# Shaping a nanobody against a Nitrosomonas CBS domain protein

The target, from a Nitrosomonas CBS domain-containing protein: MENQQVNKLMERNLKLINADATLEEASIKMKQAGCGFLPVGVENTLEGIITDRDIVVRAIAEGRDPTREIVRDYMTSTVCCCKESDTLKDAAQVMSDNHVSRLVVKDENDNICGILTFGRIIRSNDNKQETSEVVERATGKAA

The starting nanobody: EVQLVESGGGVVQPGGSLRLSCVASRISYSLKRVAWYRQTPGNQRDWLATIFDDGYKTYADSVKGRFTVSRDNAKNTVYLQMNSLRPEDTALYYCRDAVYEYWGQGTLVTVSS

In silico complex, binder last:
Amino acid sequence: MENQQVNKLMERNLKLINADATLEEASIKMKQAGCGFLPVGVENTLEGIITDRDIVVRAIAEGRDPTREIVRDYMTSTVCCCKESDTLKDAAQVMSDNHVSRLVVKDENDNICGILTFGRIIRSNDNKQETSEVVERATGKAA
Amino acid sequence: EVQLVESGGGVVQPGGSLRLSCVASRISYSLKRVAWYRQTPGNQRDWLATIFDDGYKTYADSVKGRFTVSRDNAKNTVYLQMNSLRPEDTALYYCRDAVYEYWGQGTLVTVSS
Repeated sequence: MENQQVNKLMERNLKLINADATLEEASIKMKQAGCGFLPVGVENTLEGIITDRDIVVRAIAEGRDPTREIVRDYMTSTVCCCKESDTLKDAAQVMSDNHVSRLVVKDENDNICGILTFGRIIRSNDNKQETSEVVERATGKAA
Repeated sequence: EVQLVESGGGVVQPGGSLRLSCVASRISYSLKRVAWYRQTPGNQRDWLATIFDDGYKTYADSVKGRFTVSRDNAKNTVYLQMNSLRPEDTALYYCRDAVYEYWGQGTLVTVSS
């Protein structure tokens, strides 16, 4: 578990949202991707990250129009990243140290290749425990 | 499949003005939300201004008050009026259709004494 690489568990095929996109466009991409945040960039250059919390708390709650507000004004330029070859243990430590629940994953060429969430790490661990428990019950029954 | 074409770049002295134009390569395509960027060698492209199809505009703080974005929907053209130009405004200037993510080739602006 802790020795598995991030690339085994990360969400793949994420597209960057451009900083000049509207908040409405960003929300649509979050819905399509099934995640609460997007890497922000132009031509695969990472500029920041925007979250559903940014949109709800900083724009919607302030009465801003999401069809007019643009990602650049709401993104965070400091981005927590990991390598796809890092272990899940290393990635979880980065999340803990930085108080984030998600990381942008980069390949060996520094290109964005995925997103890893803390929830996905935890769910993967629980599934293995359940699998082991099922095997133990089946084996005991055969005895 | 739509390409954007910038024009109006050139050489100008500090304090001068230039007007850049952005058009679509296909006559049937109406420009939507258009953004202007600039880029110097070795740096990321910097956003400057955005104009929406209804004329709503936003500007980067670095150019606010000196640059004005506008559009002429009858000519399907977006403009960037650059006033009070400084040597640090020297760059390759791009327009981009922010709805369909198309870029142009850029037009060079050089501000030198």

The site spanned loops and neighbouring stretches of strand and helix. It was rich in acidic residues, including the target's D20, E25, E43, E69 and D73, with basic R68 and R72 and hydrophobic V42 and I70 among them.

At the start, the nanobody's R33 in CDR1 formed a salt bridge with target E25, and R96 in CDR3 formed one with target D20. In CDR2, F52, D54 and Y56 gathered around target R68, while framework residues Y37, Q44, R45, W47 and W103 extended the interface.

Residues are numbered sequentially along each chain, not by an antibody scheme. Every swap was made in the nanobody, on the best design so far, called the baseline. All structures and changes in binding described here were computed, and none was measured.

## Trial 1: R33→S/D54→E

The swaps R33→S/D54→E were predicted to weaken binding. R33 had paired with target E25 and D54 with target R68, and the variant could not be placed reliably on the target. Serine removes a positive charge, while glutamate keeps a negative one but carries it farther out. Either change could have disturbed a salt bridge.

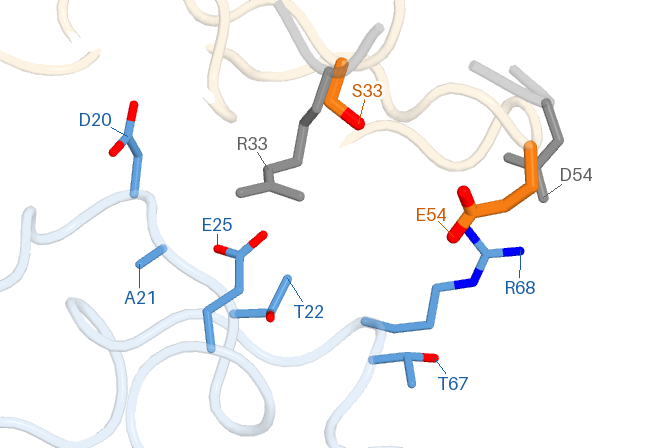
R33→S/D54→E overlaid on the baseline pose near target E25 and R68, with old side chains gray, new ones orange and target residues blue. Each close-up shows one of several predicted models, with close polar atoms joined by dashes; the text follows the consensus of the predictions, so the two can differ.

## Trial 2: Y56→E

With Y56→E alone in CDR2, predicted affinity was lower. The tyrosine had rested against target R68. Glutamate might seem a natural partner for arginine, but no convincing bound arrangement emerged, suggesting that the charge could not replace the ring in this design.

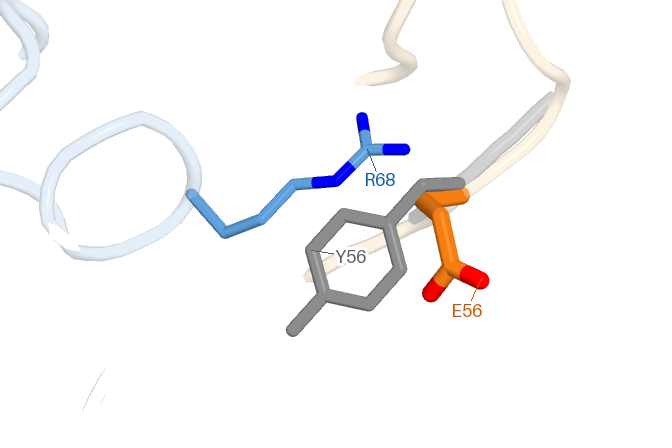
Y56→E overlaid on the baseline pose beside target R68.

## Trial 3: R96→K/Y100→N

R96→K/Y100→N, both in CDR3, improved predicted binding and became the new baseline. Arginine had lain against target N18 and formed a salt bridge with D20, and lysine kept that bridge. Position 100 had no lasting target contact before or after. The slimmer lysine may fit better beside D20, but the contacts do not clearly explain the gain, and neither swap was tested alone.

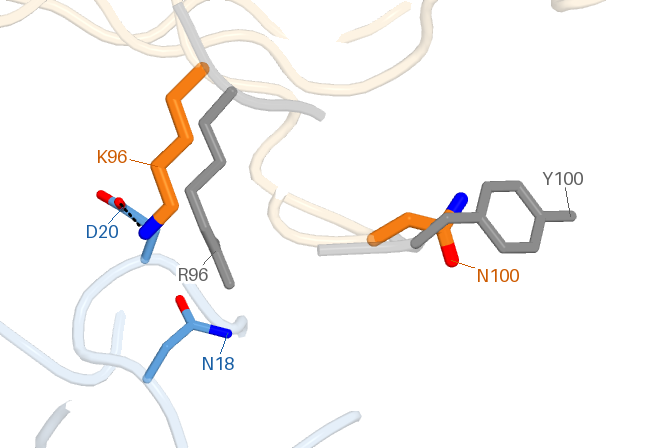
R96→K/Y100→N with target N18 and D20.

## Trial 4: A35→S/Y56→D/E101→R

Predicted binding was greatly reduced by A35→S/Y56→D/E101→R. In the baseline, A35 in CDR1 grazed target D20, Y56 leaned on target R68, and E101 in CDR3 met target N18. The variant had no dependable pose. It added a hydroxyl, lost an aromatic ring and reversed a charge all at once, so the cause is unresolved.

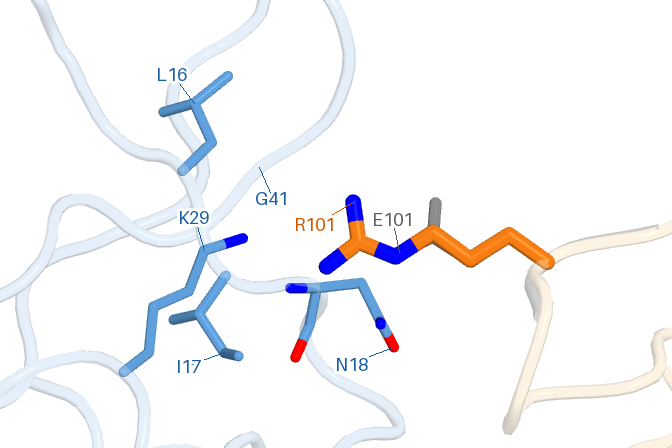
E101→R overlaid on the baseline pose near target N18 and K29.

## Trial 5: Y56→E

Y56→E, now on the baseline carrying K96 and N100, was predicted to weaken binding sharply. Once the tyrosine against target R68 was replaced, the complex again became uncertain. The CDR3 swaps had apparently not made that ring dispensable.

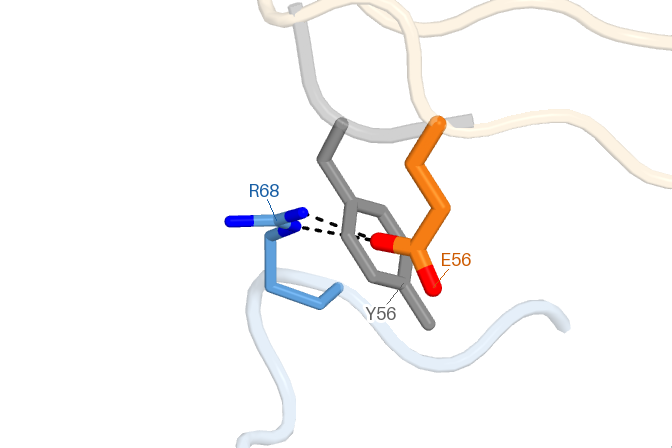
Y56→E beside target R68.

## Trial 6: Y56→T/A98→L/E101→D

Y56→T/A98→L/E101→D gave much lower predicted affinity. The old side chains had touched target R68, D20 and N18 respectively, and the new contacts could not be established. Leucine at CDR3 position 98 may have crowded the charged D20, though the shorter side chains at 56 and 101 could also have contributed.

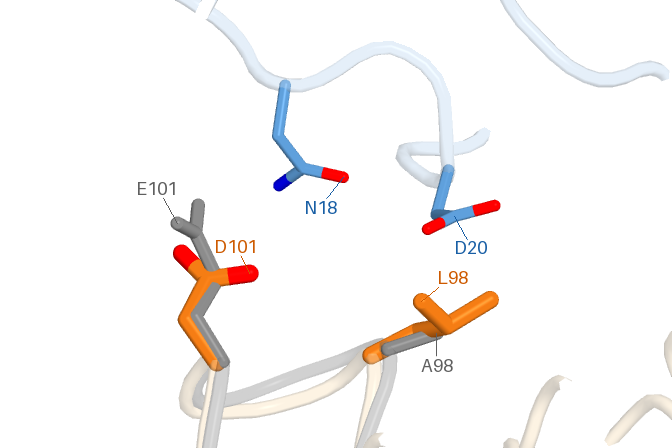
A98→L/E101→D overlaid on the baseline pose near target N18 and D20.

## Trial 7: T58→K

The single CDR2 swap T58→K was predicted to strengthen binding, and it joined the baseline. Threonine had made no persistent contact. Lysine reached the target's E69 and D73 to form salt bridges and lay along I70, although the nanobody's F52 lost its contact with target T22.

Lysine seems well matched to this patch, offering a hydrocarbon stem to the isoleucine and a positive tip to the acids. Because it was the only swap, the gain can be assigned to it.

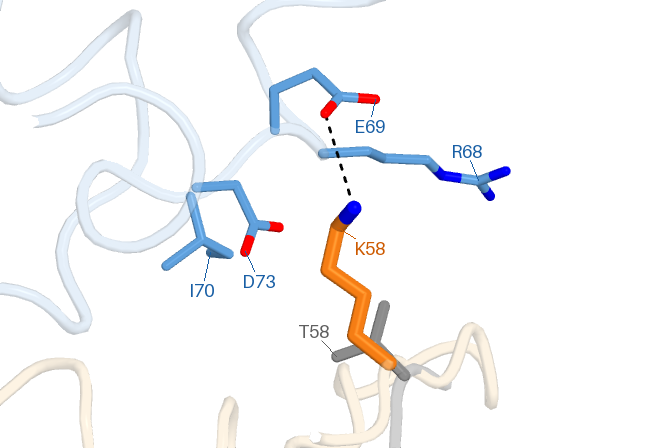
T58→K with target R68, E69, I70 and D73.

## Trial 8: K58→T/K96→R/E101→D

After K58→T/K96→R/E101→D, predicted binding was reduced. Threonine gave up the contacts with target E69, I70 and D73. Arginine at 96 kept the bridge to target D20 but merely rested against N18, where lysine had made a hydrogen bond in this baseline. Aspartate at 101 left target N18 and just brushed V42. Given trial 7, losing K58 probably explains at least part of the decline.

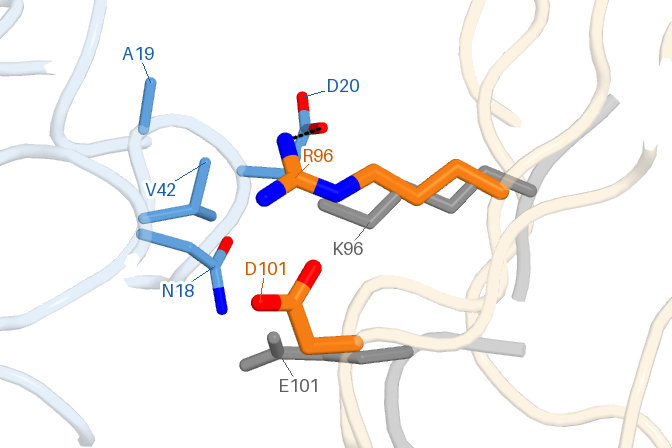
K96→R/E101→D with target N18, D20 and V42.

## Trial 9: Y56→E

On the baseline containing K58, Y56→E left predicted binding essentially unchanged, and the swap was not kept. Glutamate lay against target R68 as tyrosine had, and added a salt bridge to it. The nanobody's D53 also gained a bridge to R68, while K58 lost its bridge to target D73, so gains and losses may have cancelled.

Only K58 distinguished this variant from that of trial 5. Its extra anchoring plausibly made the design less reliant on the tyrosine.

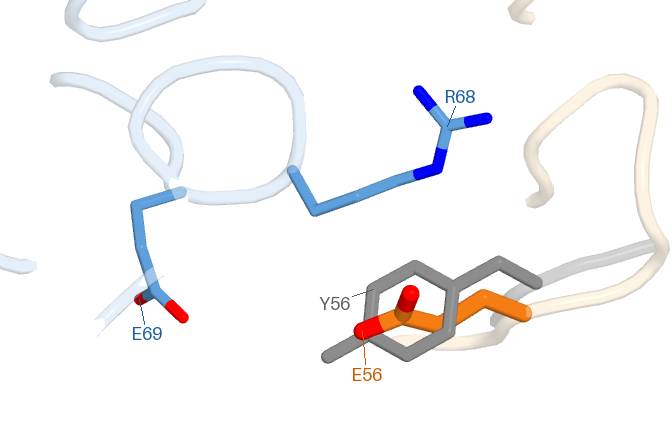
Y56→E with target R68 and E69.

## Trial 10: A35→I/Y56→F/A98→M

Predicted affinity was far lower with A35→I/Y56→F/A98→M. Phenylalanine preserved the contact with target R68. Isoleucine pressed more fully on target D20 than alanine had, and methionine spread beyond D20 to N18 and A21.

However, the nanobody's K96 lost both its salt bridge to target D20 and its hydrogen bond to N18, and framework Y37 lost a hydrogen bond to target R72. Hydrophobic bulk seems to have displaced polar partners, and covering an aspartate while removing its countercharge is generally costly.

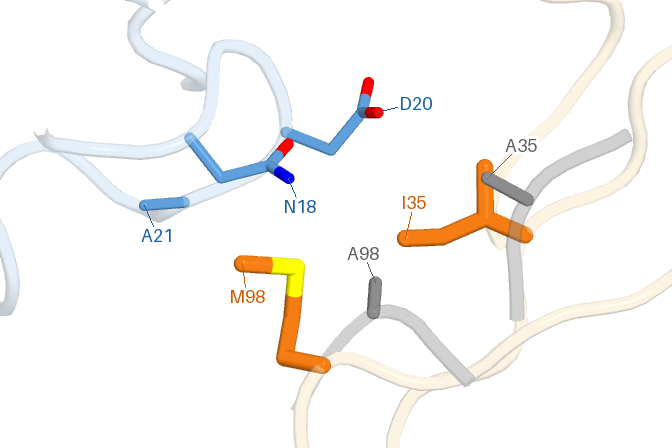
A35→I/A98→M with target N18, D20 and A21.

## Trial 11: Y56→Q/A98→G/E101→D

Predicted affinity was higher with Y56→Q/A98→G/E101→D, and all three swaps entered the baseline. Glutamine maintained the contact with target R68. Glycine only skimmed target D20 and E25, and aspartate touched target N18 more lightly than glutamate had.

The new contacts appeared elsewhere. The nanobody's R33 gained a salt bridge to target D20, A35 settled against that same residue, and Q44 met target T45. Meanwhile, Y37 lost its hydrogen bond to target R72, and F52 its contact with target I70. Smaller side chains may have let CDR1 close in on D20, but no single swap can be credited.

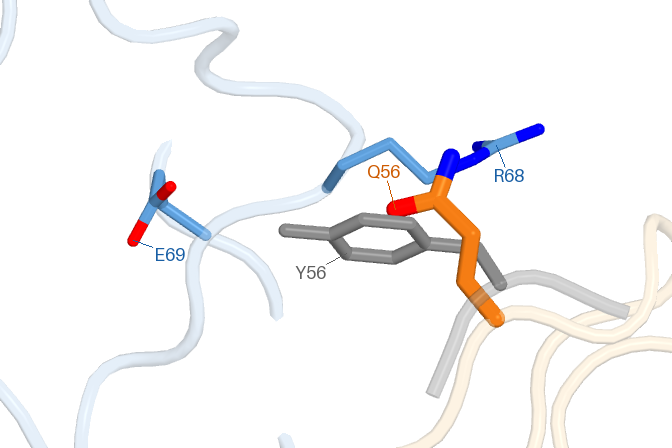
Y56→Q with target R68 and E69.

## Trial 12: R33→Y/F52→I

R33→Y/F52→I was predicted to weaken binding severely. By now R33 formed salt bridges with target D20 and E25, hydrogen-bonded to the D20 backbone and touched T22, while F52 lay against target R68. No trustworthy complex emerged for the variant. Tyrosine cannot supply arginine's charge, and isoleucine lacks phenylalanine's flat face, so both swaps may have hurt.

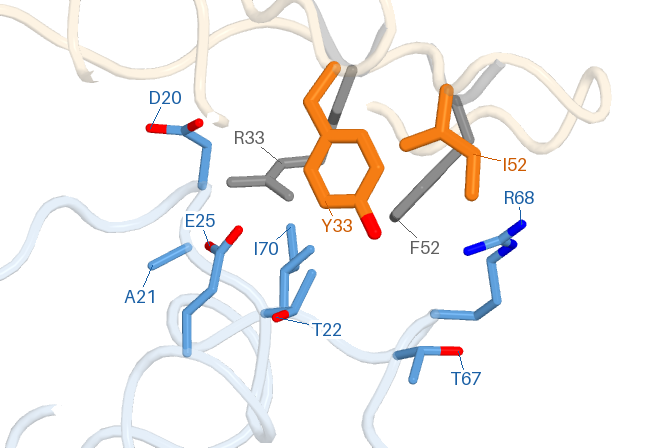
R33→Y/F52→I overlaid on the baseline pose near target D20, T22, E25 and R68.

## Trial 13: V34→M/K58→T/K96→R

With V34→M/K58→T/K96→R, predicted binding was much reduced. CDR1 position 34 made no stable target contact in either form. Threonine at 58 lost the bridges to target E69 and D73 and kept only a glancing touch on I70. Arginine at 96 still paired with target D20 but lacked the hydrogen bond to N18, and the nanobody's R33 lost its own bridge to D20. Disturbing both acidic patches together may explain the size of the drop.

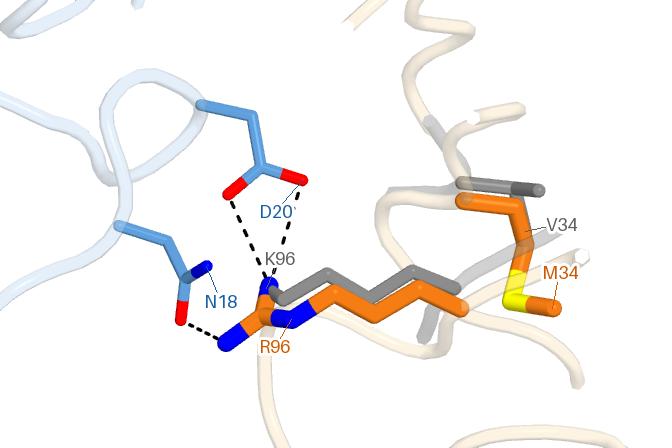
V34→M/K96→R with target N18 and D20.

## Trial 14: T50→S/F52→N/V99→M

T50→S/F52→N/V99→M lowered predicted affinity substantially. T50 in CDR2 had only grazed target D20, and V99 in CDR3 had no regular partner, whereas F52 sat against target R68. Losing that ring is a reasonable suspect, but the variant's placement was too uncertain to confirm it.

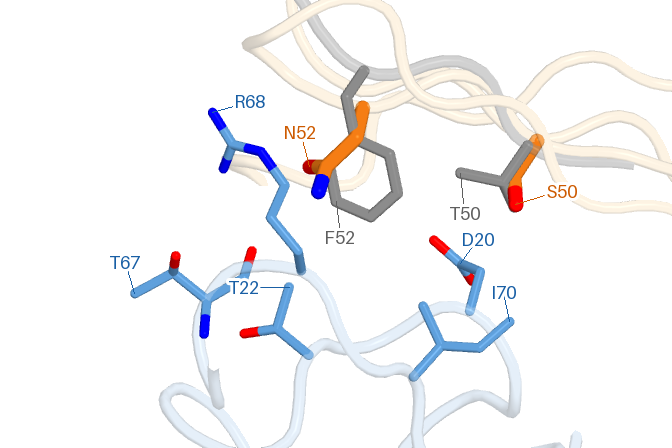
T50→S/F52→N overlaid on the baseline pose near target D20, T22, R68 and I70.

## Trial 15: D53→I/K58→I/K96→R

A large fall in predicted affinity followed D53→I/K58→I/K96→R. In CDR2, D53 had paired with target R68, and K58 with target E69 and D73. Isoleucine can form none of those salt bridges. Arginine at 96 retained the charge but may have upset lysine's fit against target N18 and D20. With no reliable pose for the variant, these remain inferences.

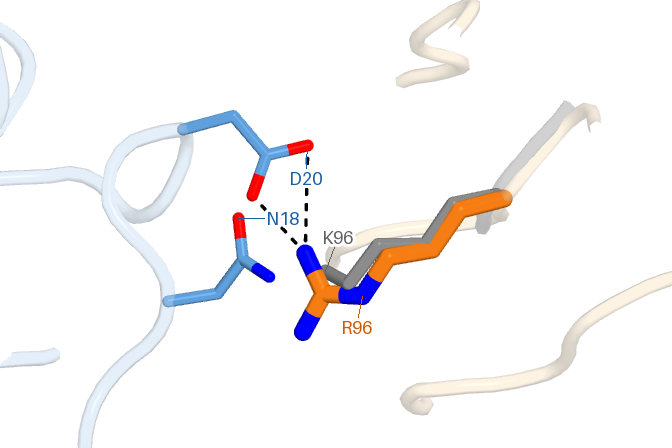
K96→R with target N18 and D20.

## Trial 16: A35→R/K96→R

The pair A35→R/K96→R greatly reduced predicted binding. A35 and K96 had both sat against target D20, and the variant found no well-defined position. More positive charge near an aspartate can look attractive, but the nanobody's R33 and Y37 were already there too. There was probably too little room for arginine in place of alanine.

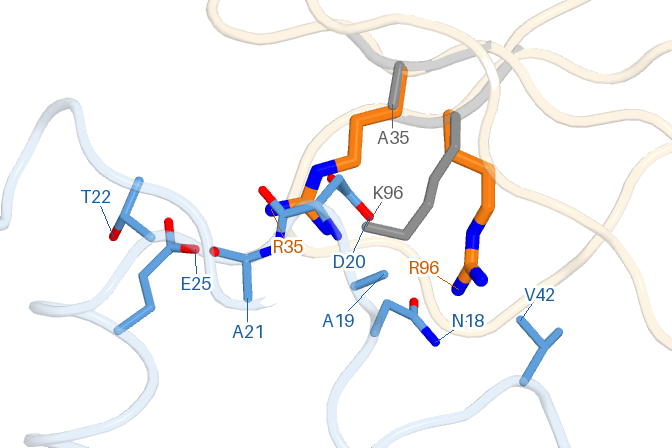
A35→R/K96→R overlaid on the baseline pose near target N18, D20, E25 and V42.

## Trial 17: F52→H/Q56→R

F52→H/Q56→R was predicted to weaken binding markedly. Both original side chains had flanked target R68, and the new arrangement could not be modelled with confidence. Arginine at 56 may have repelled R68, while histidine offered a smaller, more polar ring than phenylalanine.

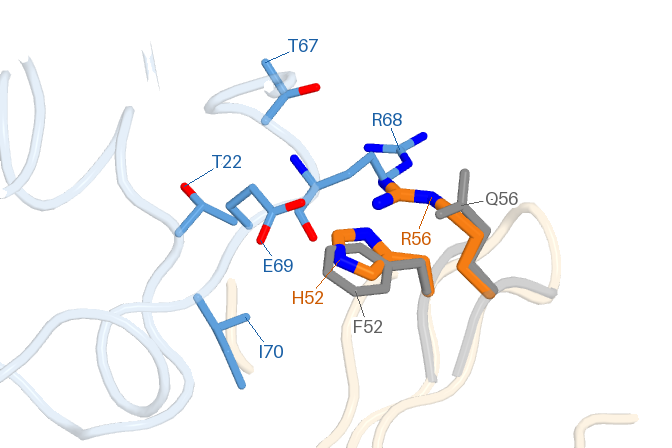
F52→H/Q56→R overlaid on the baseline pose near target T22, R68, E69 and I70.

## The final design and what the target wants

The best design overall came from trial 11: EVQLVESGGGVVQPGGSLRLSCVASRISYSLKRVAWYRQTPGNQRDWLATIFDDGQKKYADSVKGRFTVSRDNAKNTVYLQMNSLRPEDTALYYCKDGVNDYWGQGTLVTVSS

It carried Y56→Q/T58→K/R96→K/A98→G/Y100→N/E101→D. Its predicted affinity was far higher than that of the starting nanobody, although confidence in the modelled interface was only moderate.

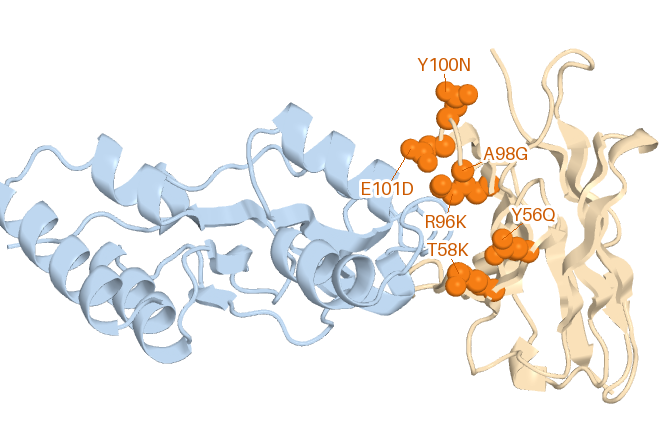
The final complex, with the target pale blue, the nanobody pale orange and side chains that differ from the start as orange spheres.

The predictions favor well-placed positive charges facing the target's acids: R33 toward target D20 and E25, K96 toward target D20 and N18, and K58 across target I70 to E69 and D73. The evidence is cleanest for K58, whose benefit was isolated. Around target D20, they favor small neighbours, with alanine at nanobody position 35 and glycine or alanine at 98.

Around target R68, the favored design has aromatic F52 and acidic D53 and D54, although these were only ever changed alongside other residues. Position 56 depended on context, with glutamate or glutamine accommodated in designs containing K58. The framework, never varied, supplied the rest: Y37 against target D20 and V42, Q44 against T45, R45 against V42 and E43, W47 against I70 and R72, and W103 against V42.

The predictions argue against adding bulk at nanobody positions 35 and 98, removing the charges at 33 and 58, replacing F52, or putting a positive side chain beside target R68. Extra contact appears worthwhile only when it leaves the salt bridges around target D20 intact.